Student: The target is a DUF192 domain-containing protein from Bacillaceae: MKERNILIPYQIKKADSFFKRLKGLMFRKEPLKDEGLWIIPCNAVHMFFMKFPIDVVLLNEQHKVIEMHHSLKPWKMTKPQKAAYSTLELPAGAIEMLDIQIGNRILCQNQQGKVG

The starting design is a 74-residue minibinder: DNPSPEQFRKMAEVMKPAIVVAKRLEAVEERMEAGELSPAILRENRDLMYALDGLITEIFMIGNPEHAGSLNFR

Modelled complex:
């Protein structure tokens, strides 16, 4: 059986520093559209100060999907997933639209924001 | 697993100051986006981010006391 790879067709920003991870999508007024946030390291999310729902995908170190949350609403939070290394935040409905399933390997296209 | 009424009450008490810090942080970020990048503003942003992190982490720990040692949280 072949392992499925899913290429995310959205612009994905990487949050890999303390401040980027904490900030996430807080205070953002408009819902995500054709974009997302990849948070590393991360094994749990909160939706405090969020203004719209999102789809959340938790990934292990091999970028395989181990847990998913459809349309996670503002003011909710998840329990820590000890096997998760990172979290991908996507527009609400993206998991279904892209047919993302447990065990799929996720491939992201990162957007470079600054010279680093 | 929903937090108990007592856990919700404790979380709400920590959420009050968290909201105050978050509002101040949002305002500082708007000033930085407008080009205000003095050392004082950068220090204020850092201090508010650390304060918010601590408060949100406390809220999480109240709701999830069994997970204190494994948190990498956003």
């Amino acid at each position: 059986m072949k392992e499925r790879n899913i290429l995310i067709p959205y612009q994905i920003k990487k949050a890999d520093s303390f401040f980027k991870r904490l900030k996430g999508l807080m205070f953002r007024k408009e819902p995500l559209k054709d974009e997302g946030l990849w948070i590393i390291p991360c094994n749990a999310v909160h939706m405090f100060f969020m203004k719209f729902p999102i789809d959340v995908v938790l990934l292990n170190e091999q970028h395989k999907v181990i847990e998913m949350h459809h349309s996670l609403k503002p003011w909710k939070m998840t329990k820590p997933q000890k096997a998760a290394y990172s979290t991908l935040e996507l527009p609400a409905g993206a998991i279904e639209m892209l047919d993302i399933q447990i065990g799929n390997r996720i491939l992201c296209q990162n957007q470079q924001g600054k010279v680093g | 697993d929903n937090p108990s009424p007592e856990q919700f009450r404790k979380m709400a008490e920590v959420m009050k100051p968290a909201i105050v810090v978050a509002k101040r942080l949002e305002a500082v970020e708007e000033r930085m986006e407008a080009g205000e990048l003095s050392p004082a503003i950068l220090r204020e942003n850092r201090d508010l981010m650390y304060a918010l992190d601590g408060l949100i982490t406390e809220i999480f720990m109240i709701g999830n006391p069994e997970h204190a040692g494994s948190l990498n949280f956003r």

How does it sit on the target?

Tutor: All structures and binding effects here are computed rather than measured. The binder's first helix lies against target F27, F48, F49 and W75, while its second reaches from target F18, F19 and L22 across to H46 and M77. Its tail runs along target N43, A44 and H46, making backbone hydrogen bonds.

Student: Binder H67, in that tail, rests on target P80. Should the H67N variant bind worse than the starting design?

Tutor: No, it should bind about the same. Asparagine still meets P80, so this contact seems not to need a ring. The start remains the running best.

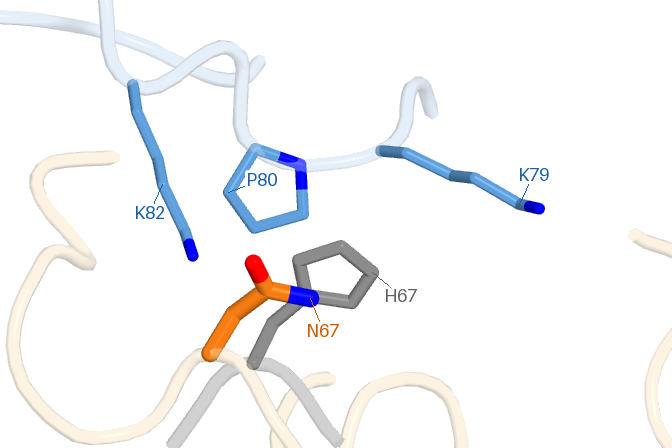
H67N beside target K79, P80 and K82, with the old side chain gray, the new one orange and target residues blue. These views use one predicted model apiece and draw its polar contacts as dashes; the description keeps to bonds found in a majority of the models.

Student: The binder's first residue, D1, touches target K79. Is D1E predicted to be a stronger binder?

Tutor: No, equivalent. Glutamate keeps the negative charge but only grazes K79, suggesting that this contact matters little. D1 stays.

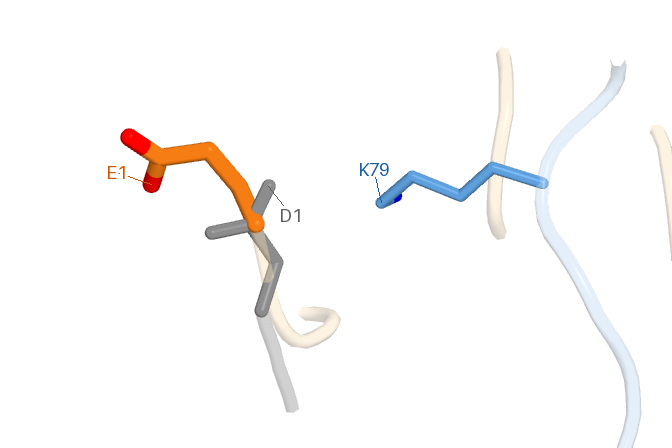
D1E with target K79.

Student: Binder A22, in the first helix, sits against target F27 and F49. Is binding lost with A22G?

Tutor: No, the prediction is a gain, and this becomes the running best. Glycine hardly reaches either ring, and binder I59 loses contact with target F48. Glycine usually destabilizes a helix, but removing the methyl group may let the two target rings settle more comfortably against this one.

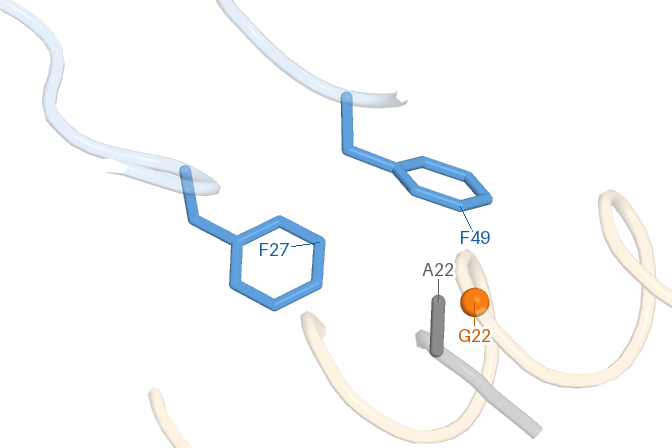
A22G with target F27 and F49.

Student: The binder's last residue, R74, touches target R21 and I39, hydrogen-bonds to the backbone of A44 and H46, and forms a salt bridge with E89. Would R74K help or hurt?

Tutor: It is predicted to hurt, so R74 stays. Lysine retains the packing and backbone pairing, and binder I59 regains target F48, but the salt bridge and the side-chain hydrogen bond to H46 disappear. Positive charge alone seems insufficient: arginine's longer, branched end can probably reach both partners at once.

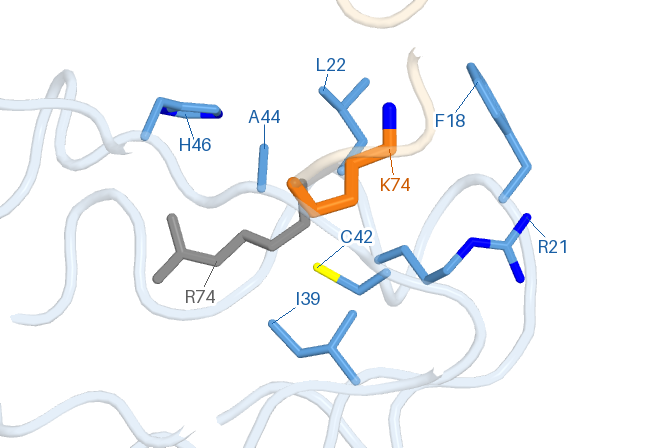
R74K with target residues including R21, I39, A44 and H46.

Student: Nearby, binder N72 touches target P41 and C42 and hydrogen-bonds with N43 and A44. Is binding preserved, improved or reduced following N72Q?

Tutor: Preserved, in the prediction. Glutamine loses C42 but keeps P41 and the hydrogen bonds, while binder I59 again meets target F48. Those bonds use the binder's backbone, which likely explains the tolerance. N72 stays.

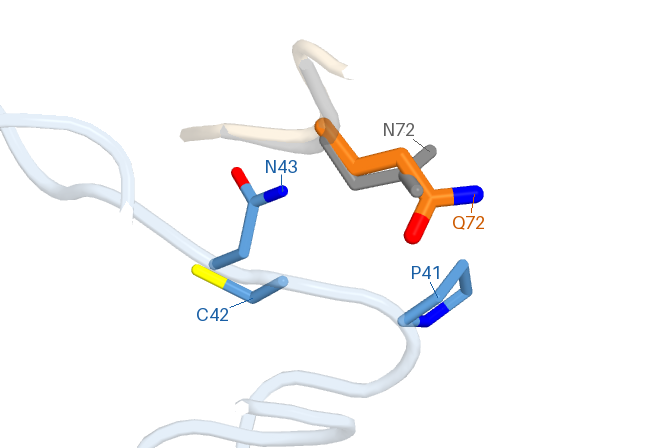
N72Q with target P41, C42 and N43.

Student: Binder N45, in the second helix, has no lasting contact with the target. Is the effect of N45V on affinity positive, negative or null?

Tutor: The computed effect is null. Valine doesn't engage the target either, so its hydrophobic side chain presumably has nothing there to cover. It isn't carried forward.

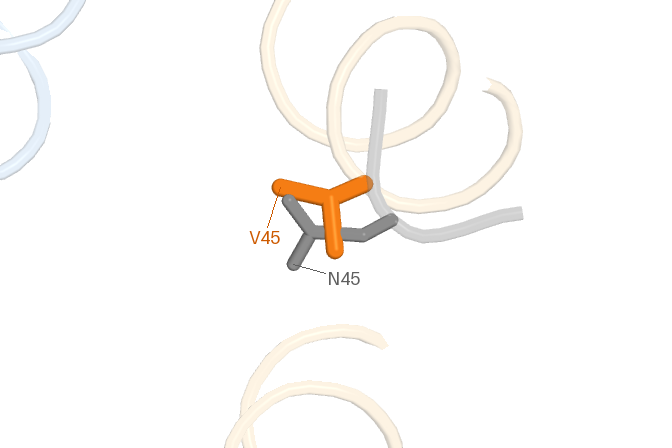
N45V, with no target residue near enough to be drawn.

Student: Binder M61, further along that helix, also lacks a regular partner on the target. Should M61R bind worse than the running best?

Tutor: No, it should bind better, and it joins A22G in the running best. Arginine has no consistent target contact either, though binder I59 now meets target F48, and binder R74 meets target G24. The effect may be indirect, but the contacts don't really explain it: the I59 contact also returns in variants that bring no gain.

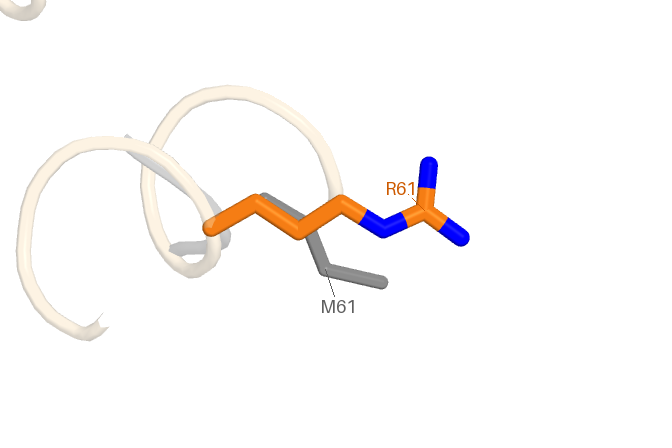
M61R, with no target residue near enough to be drawn.

Student: Binder D53, in the second helix, lies against target F18 and L22. Is the D53Y variant a stronger binder?

Tutor: No, it is predicted to be equivalent. Tyrosine touches the same pair, while binder R74 loses target R21 and G24. A ring might suit these hydrophobic neighbours, but any benefit seems small or offset. D53 stays.

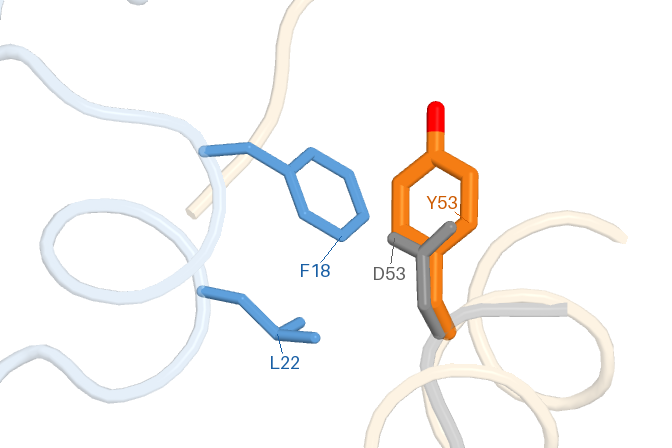
D53Y with target F18 and L22.

Student: Back in the first helix, binder G22 only brushes target F27 and F49. Is binding lost with G22R?

Tutor: Yes, predicted binding declines sharply, so G22 stays. Arginine contacts both rings and hydrogen-bonds to the backbone of target M26, and binder M15 and I19 gain contacts. However, binder E26 loses its salt bridge to target K51, while binder Y50 and L52 lose target F19 and F49, respectively. With glycine also ahead of alanine, the likely lesson is that bulk here disturbs the surrounding fit.

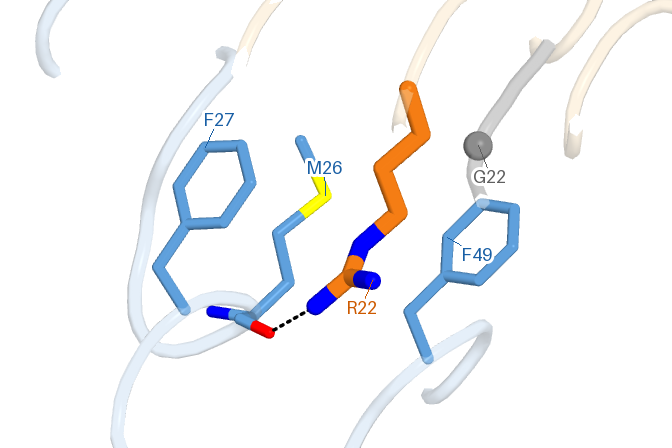
G22R with target M26, F27 and F49.

Student: One turn along, binder E26 leans on target F27 besides pairing with K51. Would E26L help or hurt the interaction?

Tutor: It is expected to hurt. Leucine still touches F27 but cannot form the salt bridge, and binder E29 loses its own contact with F27. The missing charge is the probable cause. E26 stays.

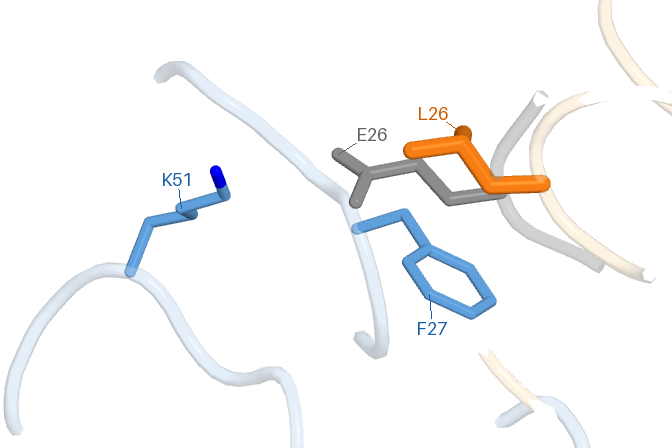
E26L with target F27 and K51.

Student: E26S puts a small polar residue at that same spot by target F27 and K51. Is binding preserved, improved or reduced?

Tutor: Reduced, by prediction, so E26 stays again. Serine likewise keeps F27 and loses the salt bridge. A hydrophobic and a polar substitution both fall short, which points to the charge pair as what matters.

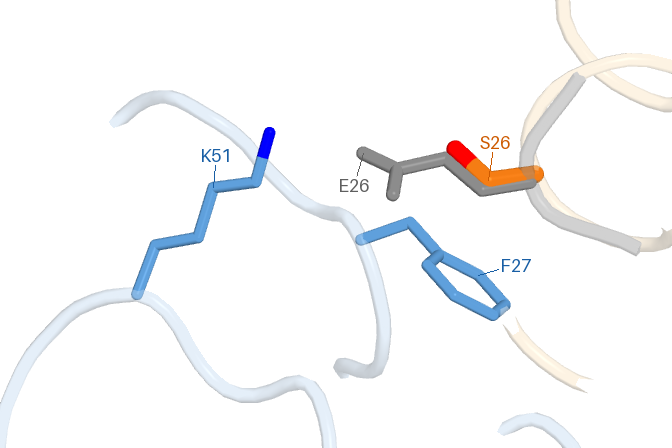
E26S with target F27 and K51.

Student: Binder F60, in the second helix, contacts target A44, H46 and M77. Is the effect of F60Y on affinity positive, negative or null?

Tutor: Null, as modelled. Tyrosine trades H46 for target P80 and hydrogen-bonds to the backbone of V45 and T78. Binder D1 and I59 also pick up target K79 and M77, respectively. The new bonds may only repay the cost of taking the hydroxyl out of water. F60 stays.

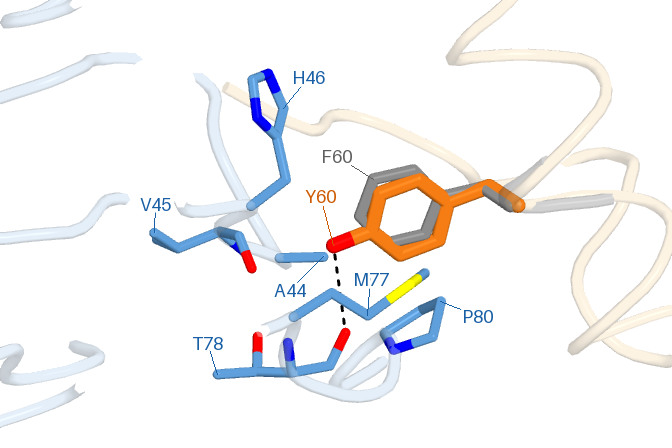
F60Y with target A44, V45, H46, M77, T78 and P80.

Student: Binder A18, in the first helix, just skims target F49. Should A18L bind worse than the running best?

Tutor: No, it should bind about the same. Leucine reaches target F48 and F49, while binder D1 gains target K79 and binder M15 gains target W75. The contacts don't reveal why this extra packing brings no advantage. A18 stays.

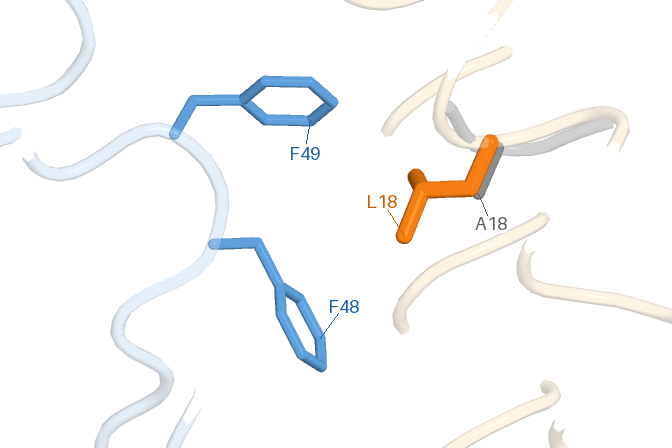
A18L with target F48 and F49.

Student: Binder N64, in the loop after the second helix, hydrogen-bonds to target K79 and touches P80. Is N64Y a stronger binder than the running best?

Tutor: Yes, it is predicted to be stronger and is carried forward. Tyrosine gives up the hydrogen bond but lies across target M77, K79 and P80, and binder I59 also reaches M77. Covering this largely nonpolar surface is probably worth more than the lost bond.

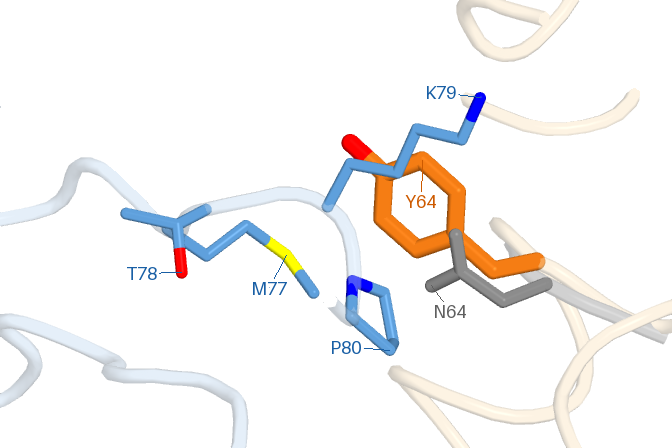
N64Y with target M77, T78, K79 and P80.

Student: With binder Y64 now on target M77, K79 and P80, is binding lost with Y64K?

Tutor: Yes, computed binding falls steeply, so Y64 stays. Lysine keeps K79 and P80, but both it and binder M11 lose target M77. Asparagine misses M77 too, which supports a role for the ring. Lysine may also be repelled by target K79.

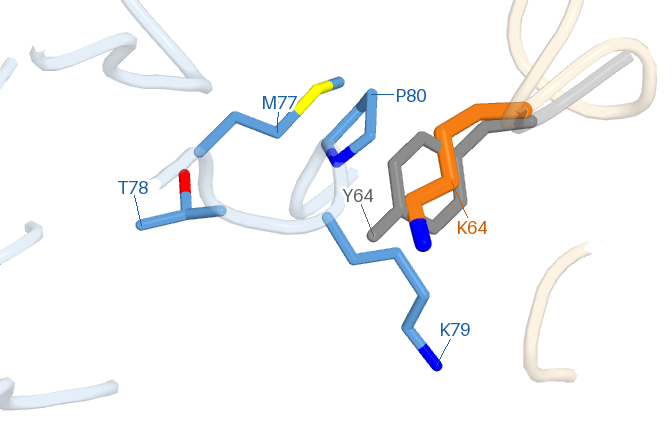
Y64K with target M77, T78, K79 and P80.

Student: Binder Y50, in the second helix, rests against target F18 and F19. Would Y50R help or hurt?

Tutor: Neither, really, according to the prediction. Arginine makes no lasting target contact, and binder H67 loses target K82. The tyrosine seems dispensable, perhaps because other binder residues still cover both rings. The running best is unchanged.

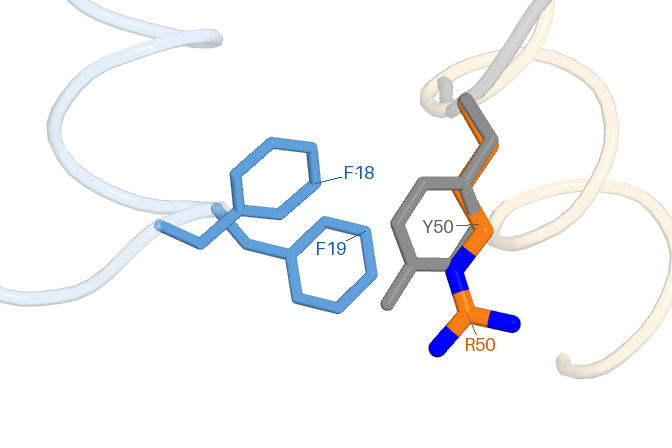
Y50R with target F18 and F19.

Student: A turn earlier, binder R46 touches target F19. Is binding preserved, improved or reduced following R46K?

Tutor: It is expected to be preserved. Lysine also lies against F19, probably because either residue's hydrocarbon stem can serve. R46 stays.

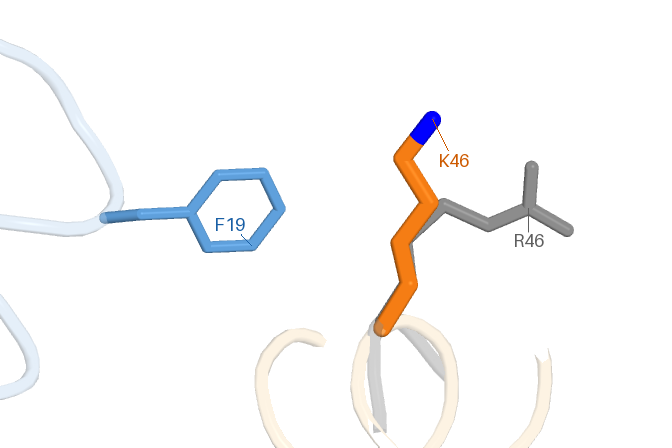
R46K with target F19.

Student: Which design comes out best overall?

Tutor: The one carrying A22G, M61R and N64Y, which has a confidently modelled interface and is predicted to bind far better than the start: DNPSPEQFRKMAEVMKPAIVVGKRLEAVEERMEAGELSPAILRENRDLMYALDGLITEIFRIGYPEHAGSLNFR

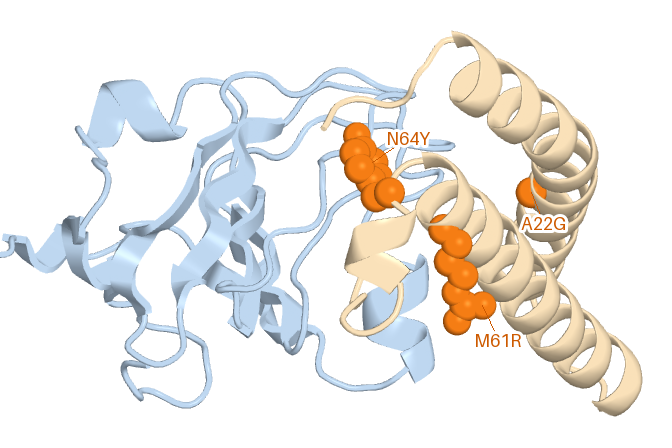
The final complex, with the target pale blue, the binder pale orange and side chains that differ from the start as orange spheres.

Student: What does this target want from a binder?

Tutor: The predictions favor hydrophobic helix faces against the target's aromatic residues, with a tail pairing along its backbone at N43, A44 and H46. Binder M15, L25, M49, L52 and I56 supply much of the packing, though no variant tests them.

Among the tested binder positions, they favor glycine at 22 beside target F27 and F49, glutamate at 26 for target K51, tyrosine at 64 over target M77 and P80, and arginine at 74 for target E89 and H46. Arginine at 61 is also favored, for unclear reasons. Positions 1, 18, 45, 46, 50, 53, 60, 67 and 72 each tolerate the one substitution tried, so extra contacts alone promise little. The predictions argue against bulk at 22, removing the negative charge at 26, and lysine at 64 or 74.